# Variants of a minibinder against ribonuclease HII

The target was ribonuclease HII from Petrotogaceae.

Target sequence: MDIEYLKKYGKIIGVDEAGRGPLAGPVVAAAIEVENENQLKILEEISNDSKKLSEKKREEIYEILIKNFNYSIEIATPEEIDIYNIFSATTLAIERNLKKYNLSNAYVIIDGKNFKLSIENYECIVKGDAKSKTIGAASILAKVYRDRLMVELDKQYPEYNMKKHKGYPTKEHIKLIEENGIKEFHRITFNPIKRMIIEKNVSINKKEFSTMRLMRIGVL

Starting binder sequence: SGEFSEEQLRKLPPELLLELLEEILPNLKVLAEYNAPPISEKAAILYREAEKVYKVFKEKYKKGEVTEEDKRKGREIFRKAMRIWRAYKEYLAQ

This is the structural model for those sequences.
Amino acid sequence: MDIEYLKKYGKIIGVDEAGRGPLAGPVVAAAIEVENENQLKILEEISNDSKKLSEKKREEIYEILIKNFNYSIEIATPEEIDIYNIFSATTLAIERNLKKYNLSNAYVIIDGKNFKLSIENYECIVKGDAKSKTIGAASILAKVYRDRLMVELDKQYPEYNMKKHKGYPTKEHIKLIEENGIKEFHRITFNPIKRMIIEKNVSINKKEFSTMRLMRIGVL
Amino acid sequence: SGEFSEEQLRKLPPELLLELLEEILPNLKVLAEYNAPPISEKAAILYREAEKVYKVFKEKYKKGEVTEEDKRKGREIFRKAMRIWRAYKEYLAQ
Repeated sequence: MDIEYLKKYGKIIGVDEAGRGPLAGPVVAAAIEVENENQLKILEEISNDSKKLSEKKREEIYEILIKNFNYSIEIATPEEIDIYNIFSATTLAIERNLKKYNLSNAYVIIDGKNFKLSIENYECIVKGDAKSKTIGAASILAKVYRDRLMVELDKQYPEYNMKKHKGYPTKEHIKLIEENGIKEFHRITFNPIKRMIIEKNVSINKKEFSTMRLMRIGVL
Repeated sequence: SGEFSEEQLRKLPPELLLELLEEILPNLKVLAEYNAPPISEKAAILYREAEKVYKVFKEKYKKGEVTEEDKRKGREIFRKAMRIWRAYKEYLAQ
């Protein structure tokens, strides 16, 4: 797949995102450029070393990727997610990456389906991270970067235990929201958070939220 | 529920309407910079209009001189921004 695109177009850019499902934190989109067969061979070699990727292995691959490839990582914030919705915010994060590249001799391949982009030469590939080593590399970039952001958030707000659940809607995370309240890093348009706010089952300091975010859920 | 309410908008006190106008500007700039026409063109035009309305509103707010006409102009900026955001989401959903 990737070698055929590389030969036809000269360069390929693989794109993937991480963090569409969590109740907290940003969605992260990553892009990585492959300019030649030697770079593609590197991606094949690092993926062949593991049938099962541990967190430690993903961190090691991440460091190899940022040293050897022209990559980009961009986010959409919880505010942008609440204002635009998750799909539009994810598209924005992808577009922010693509603005950094010269696309004249490139083909963009993106994990997923139905993204509508401002560029011409691209394709959405369902399960693209399993089918393309270039998309798979973007997936690792997005995943590791987002995990590191959530670890940093955990240091600032240890009472939410973000380093463990990474913002996902686990029983633990939901219980901690009930106990400690809702913060600006939570996606207040996502259930069950939205429902908790409307039903007044959780504390929230409205001064921490933009007027637009509060209007989005009707609680000014 | 879940969308921007016209009733909420009409009832905004001046301090919240000022905050809303301030929040709209960077959002319109993002849409103008990262979206294809016609969304980006409409966002760029509205950004320039919104910036003027915001500056006047902010000056009058500092002096306690915000009128109903000033509030109506501010609300209209928000309504126009909402239409652009809806168009953007609909474009992406196709």

All structures and outcomes here were computed predictions; binding was never measured.

## 1. Q94E

With Q94E, at the binder's C-terminus, the modelled interface deteriorated relative to the starting design, which remained the reference. Q94 had only grazed target K116, too little to explain the result, and the mutant could not be placed reliably.

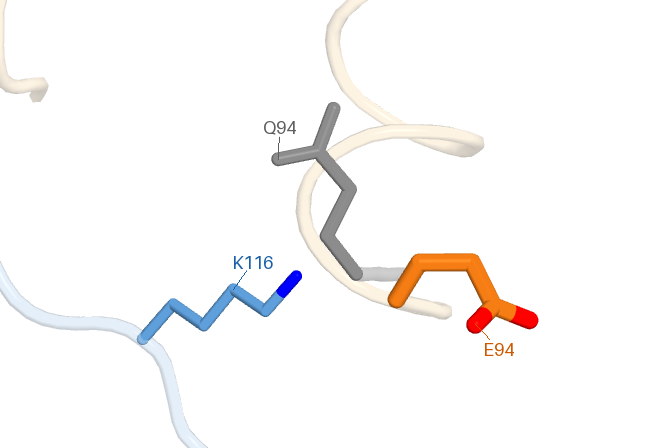
Q94E beside target K116, with the old side chain gray, the new one orange and the target residue blue. Dashes in these pictures mark polar contacts in a single prediction; the discussion ignores those that don't recur across predictions.

## 2. E19S, V30Y, Y91T, L92E

Combining E19S and V30Y in helix 2 with Y91T and L92E in helix 4 made the modelled interface deteriorate sharply, leaving no dependable pose. Binder L92 had nestled against target F87, S88, T91 and K116. A carboxylate may suit that partly nonpolar patch poorly, though the other edits could share the blame.

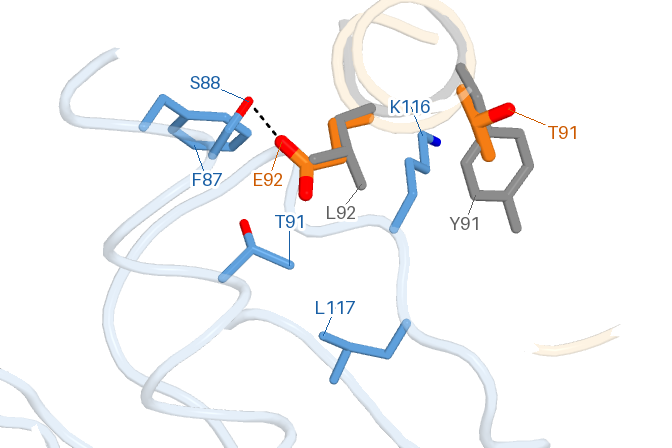
L92E and Y91T with target F87, S88, T91, K116 and L117.

## 3. Q8V, L9Q

The helix 1 edits Q8V and L9Q caused the modelled interface to deteriorate. Binder Q8 had rested on target G218, and L9 on target M215. The new pose was uncertain, but polar glutamine is plausibly a poorer partner for methionine than leucine is.

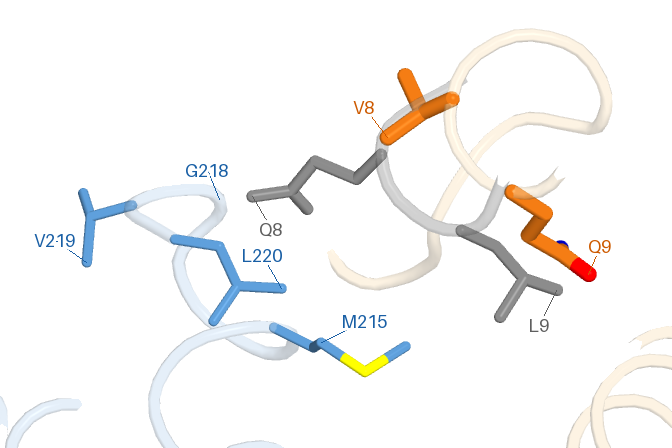
Q8V and L9Q with target M215, G218, V219 and L220.

## 4. N27F, Y34D, K89S, Q94D

N27F, Y34D, K89S and Q94D together left the modelled interface about the same and were not kept. Binder position 27 exchanged a hydrogen bond to target Y84 for packing against I83, Y84 and M212. Position 34 traded packing on target R96 and K99 for salt bridges to both, and K89S removed a positive charge near target R216. Gains and losses may have cancelled.

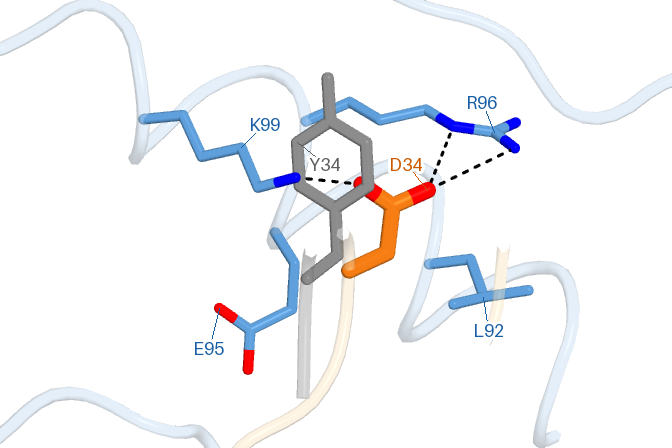
Y34D with target L92, E95, R96 and K99.

## 5. L16M, E23F

After L16M and E23F, both in helix 2, the modelled interface deteriorated and the pose became unreliable. Binder L16 had made little contact, whereas E23 had hydrogen-bonded to the target backbone at T211 and M212. A phenyl ring cannot make those bonds, so E23F seemed the likelier cause.

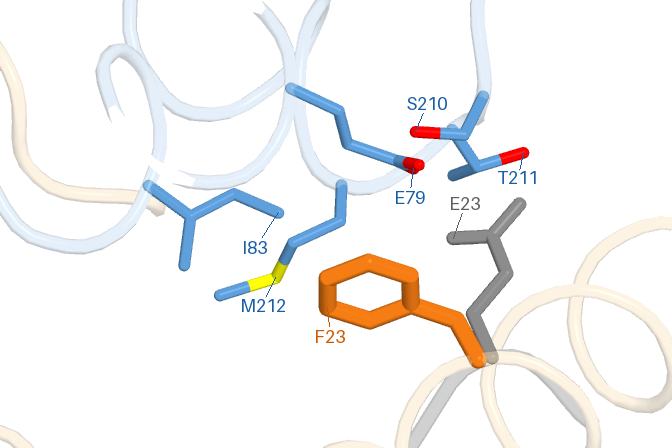
E23F with target E79, I83, S210, T211 and M212.

## 6. E3M, F4M, E23M, L92Y

This mutant carried E3M, F4M, E23M and L92Y, and its modelled interface deteriorated severely, with no trustworthy placement. It lost the hydrogen-bonding carboxylate of binder E23, enlarged the well-packed binder L92 and replaced F4, which had lain against target M212, M215 and R216. These effects could not be separated.

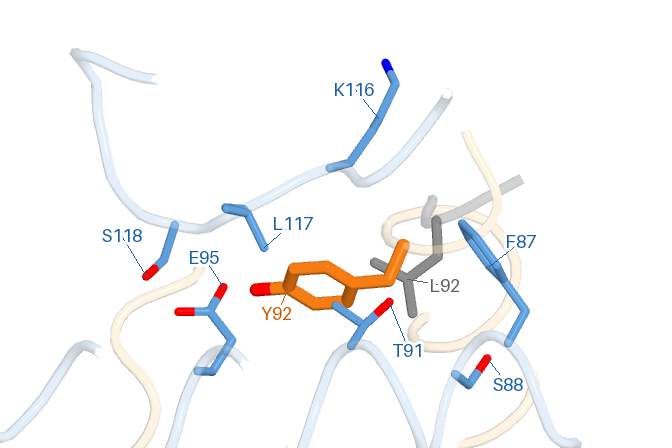
L92Y, laid onto the reference pose, with target residues including F87, S88, T91 and K116.

## 7. G2M, E33D

G2M and E33D made no appreciable difference to the modelled interface, so the reference stood. Binder position 2 lost its backbone hydrogen bond to target R216, while D33 and Q94 gained backbone bonds to target K99 and K116, respectively. Binder L92 slipped off target T91 and K116, perhaps offsetting the gains.

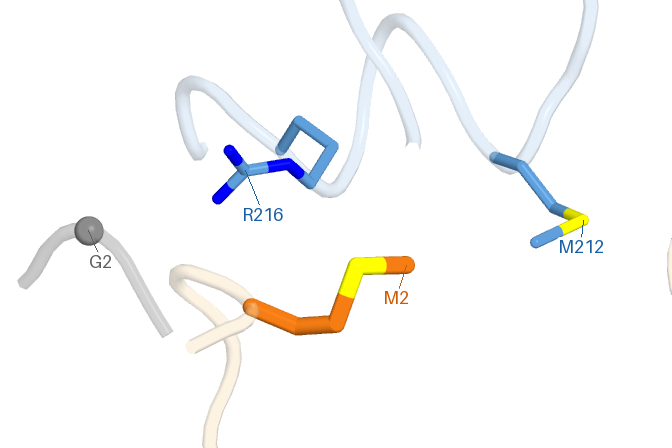
G2M with target M212 and R216, the old binder laid onto the new pose.

## 8. Q8G, E23Q, K89P, Q94D

Under Q8G, E23Q, K89P and Q94D, the modelled interface deteriorated. No reliable pose emerged, but glycine and proline could have destabilized binder helices 1 and 4. E23Q also neutralized the group that had bonded to the target backbone.

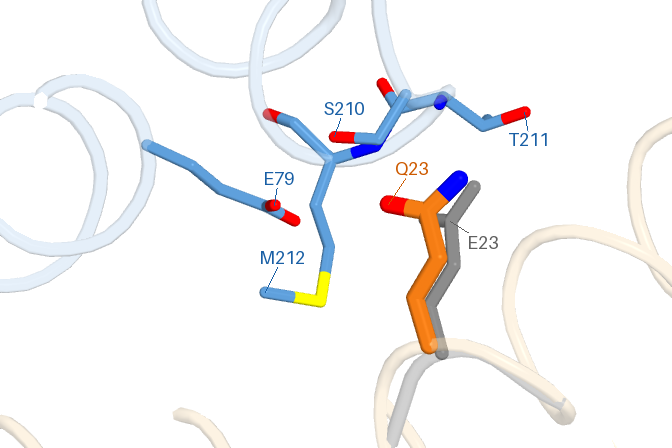
E23Q, laid onto the reference pose, with target E79, S210, T211 and M212.

## 9. E23I

E23I alone made the modelled interface deteriorate drastically, and the binder's placement became uncertain. E23 had bonded to the backbone of target T211 and M212, at the start of a helix. Exposed amides there typically welcome a negative charge, so glutamate probably supplied a helix cap that isoleucine could not. The earlier phenylalanine, methionine and glutamine mutants fitted this reading.

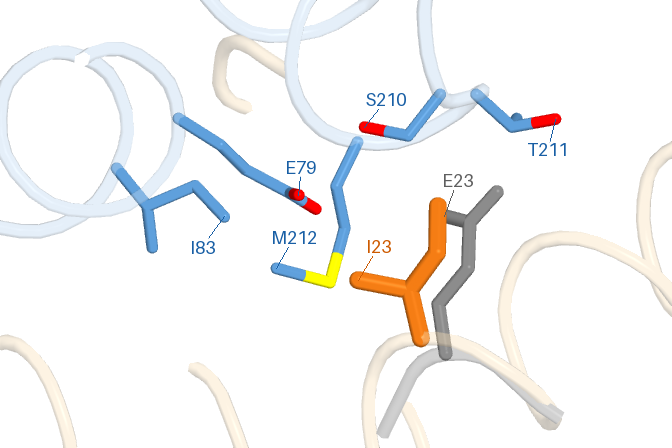
E23I, laid onto the reference pose, with target E79, I83, S210, T211 and M212.

## 10. Q8F, Y88V

When Q8F was paired with Y88V, the modelled interface deteriorated, without a convincing pose. Binder Y88 had barely reached target S88, T91 and L92, and valine would reach less far. A ring at binder position 8 might also have crowded target G218.

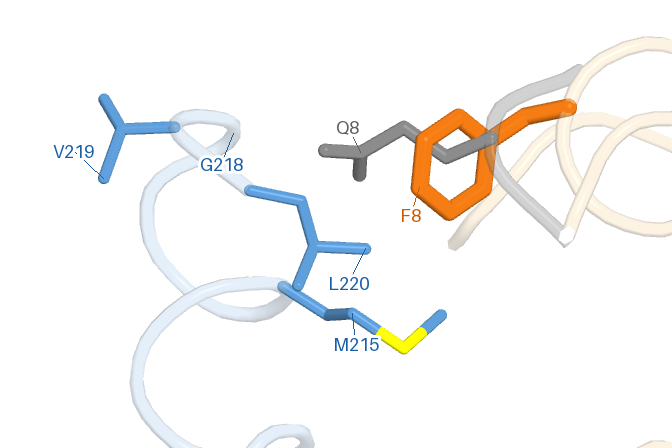
Q8F, laid onto the reference pose, with target M215, G218, V219 and L220.

## 11. F4M, L92A

F4M with L92A led the modelled interface to deteriorate. The new contacts were uncertain, but alanine was probably too small to cover the patch around target F87 that leucine had occupied. A contribution from F4M could not be excluded.

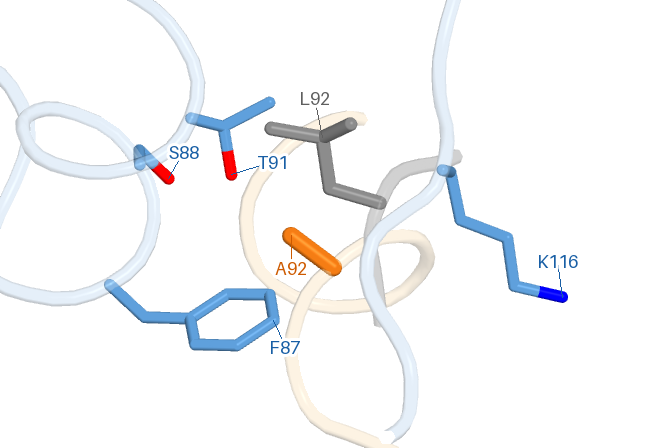
L92A with target F87, S88, T91 and K116.

## 12. Y88W

Y88W, in helix 4, improved the modelled interface greatly, and this mutant became the reference. Where tyrosine had only skimmed the surface, tryptophan packed against target Y84 and S88. Its larger ring probably filled a gap between the helices. Binder Q8 also shifted from target G218 to M215.

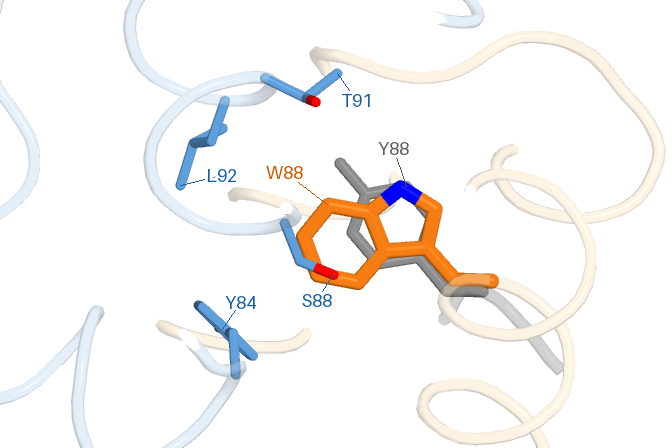
Y88W with target Y84, S88, T91 and L92.

## 13. Q8H, V30K

Adding Q8H and V30K made the modelled interface deteriorate steeply, and both were dropped. Binder H8 hydrogen-bonded to the backbone of target G218. Binder position 30, previously against target L92, formed a salt bridge with target E80 but brought a positive charge close to target R96. That repulsion may have outweighed the new bonds, although neither edit was tested alone.

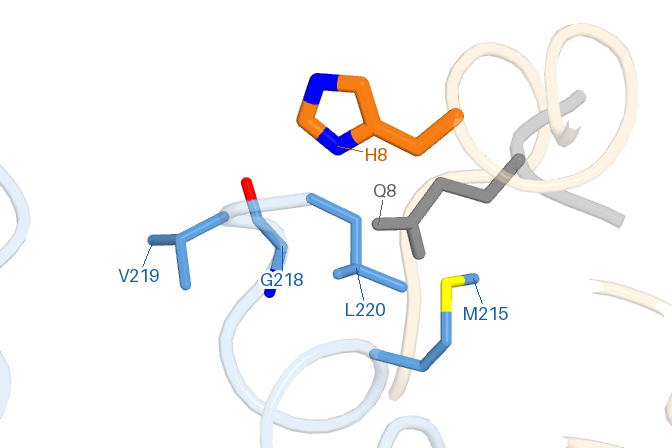
Q8H with target M215, G218, V219 and L220.

## 14. N27V, V30N, K89Q, Y91F

With N27V, V30N, K89Q and Y91F, the modelled interface improved, and all four entered the reference. V27 gave up a hydrogen bond to target Y84 but packed against it and M212. Binder N30 hydrogen-bonded to target Y84 and R96, while F91 added contact with target L117. Q89 replaced a like charge near target R216 with hydrogen bonds to target N85 and S88. Neutral amides appeared to suit these arginine-flanked sites, though no single edit could be credited.

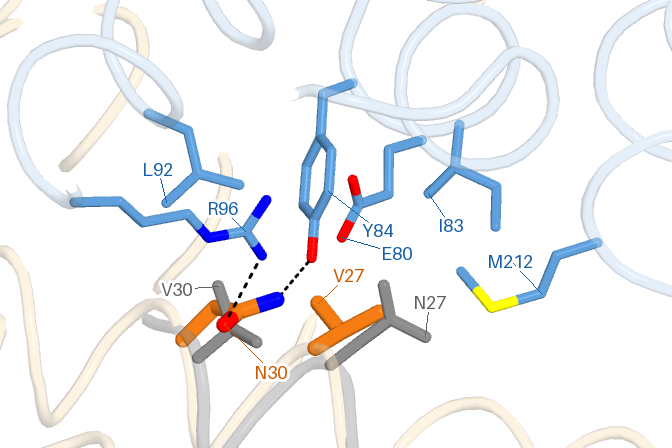
V30N and N27V with target E80, I83, Y84, L92, R96 and M212.

## 15. N35T, W85I

N35T and W85I improved the modelled interface and were carried forward. Local contacts did not explain why: binder loop position 35 still brushed target S118, and position 85 still leaned on target Y84. Farther away, binder Q8 and L9 gained contacts with target G218 and M215, respectively, while binder F4 and L20 lost some packing.

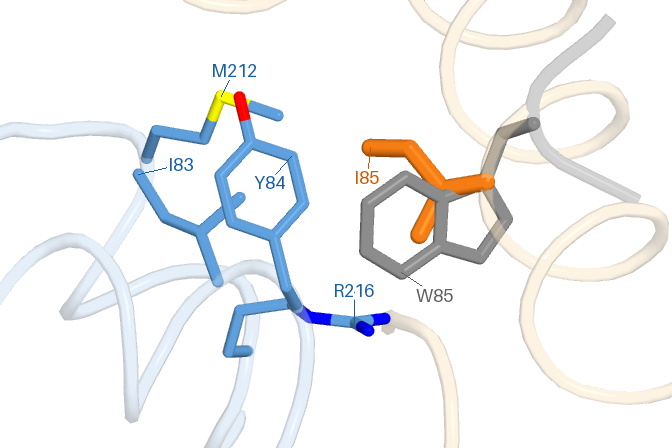
W85I with target I83, Y84, M212 and R216.

## 16. F4M

On its own, F4M left the modelled interface essentially unchanged and was not adopted. Binder F4 had by now scarcely touched target M215; methionine packed against M215 and L220 and made a backbone hydrogen bond to M215. Lost packing by binder Q8 and L9 may have balanced this.

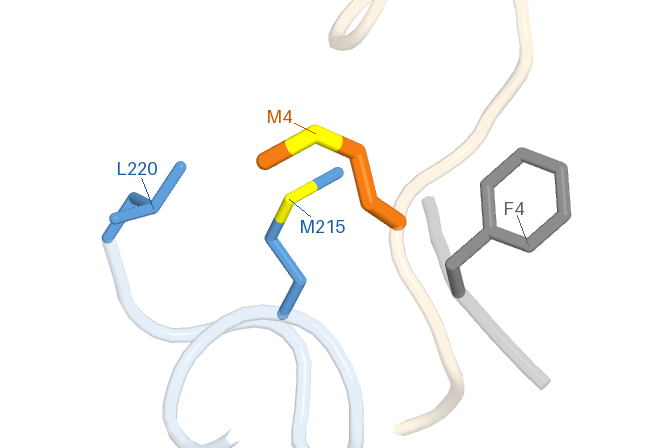
F4M with target M215 and L220.

## What the predictions favored

Mutant 15 was the best design, with a modelled interface much improved over the start. It carried N27V, V30N, N35T, W85I, Y88W, K89Q and Y91F.

Final binder sequence: SGEFSEEQLRKLPPELLLELLEEILPVLKNLAEYTAPPISEKAAILYREAEKVYKVFKEKYKKGEVTEEDKRKGREIFRKAMRIIRAWQEFLAQ

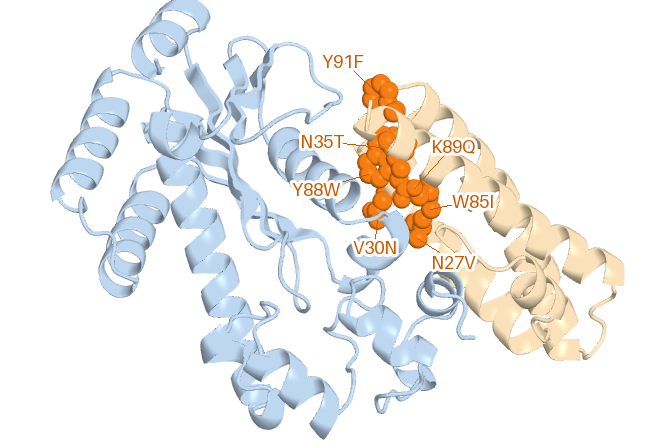
The final complex, with the target pale blue, the binder pale orange and side chains that differ from the start as orange spheres.

The predictions most clearly favored glutamate at binder position 23, bonded to the target backbone at T211 and M212, and tryptophan at 88, against target Y84 and S88. Combined edits gave weaker support to leucine at binder positions 9 and 92, facing target M215 and the F87 patch, a nonpolar side chain at 27, and neutral hydrogen-bonding amides at 30 and 89.

The predictions argued against replacing binder E23 and against glutamate at 94. More tentatively, they disfavored shrinking, enlarging or charging binder L92, putting glycine or proline into the contacting helices, and placing lysine beside target R96.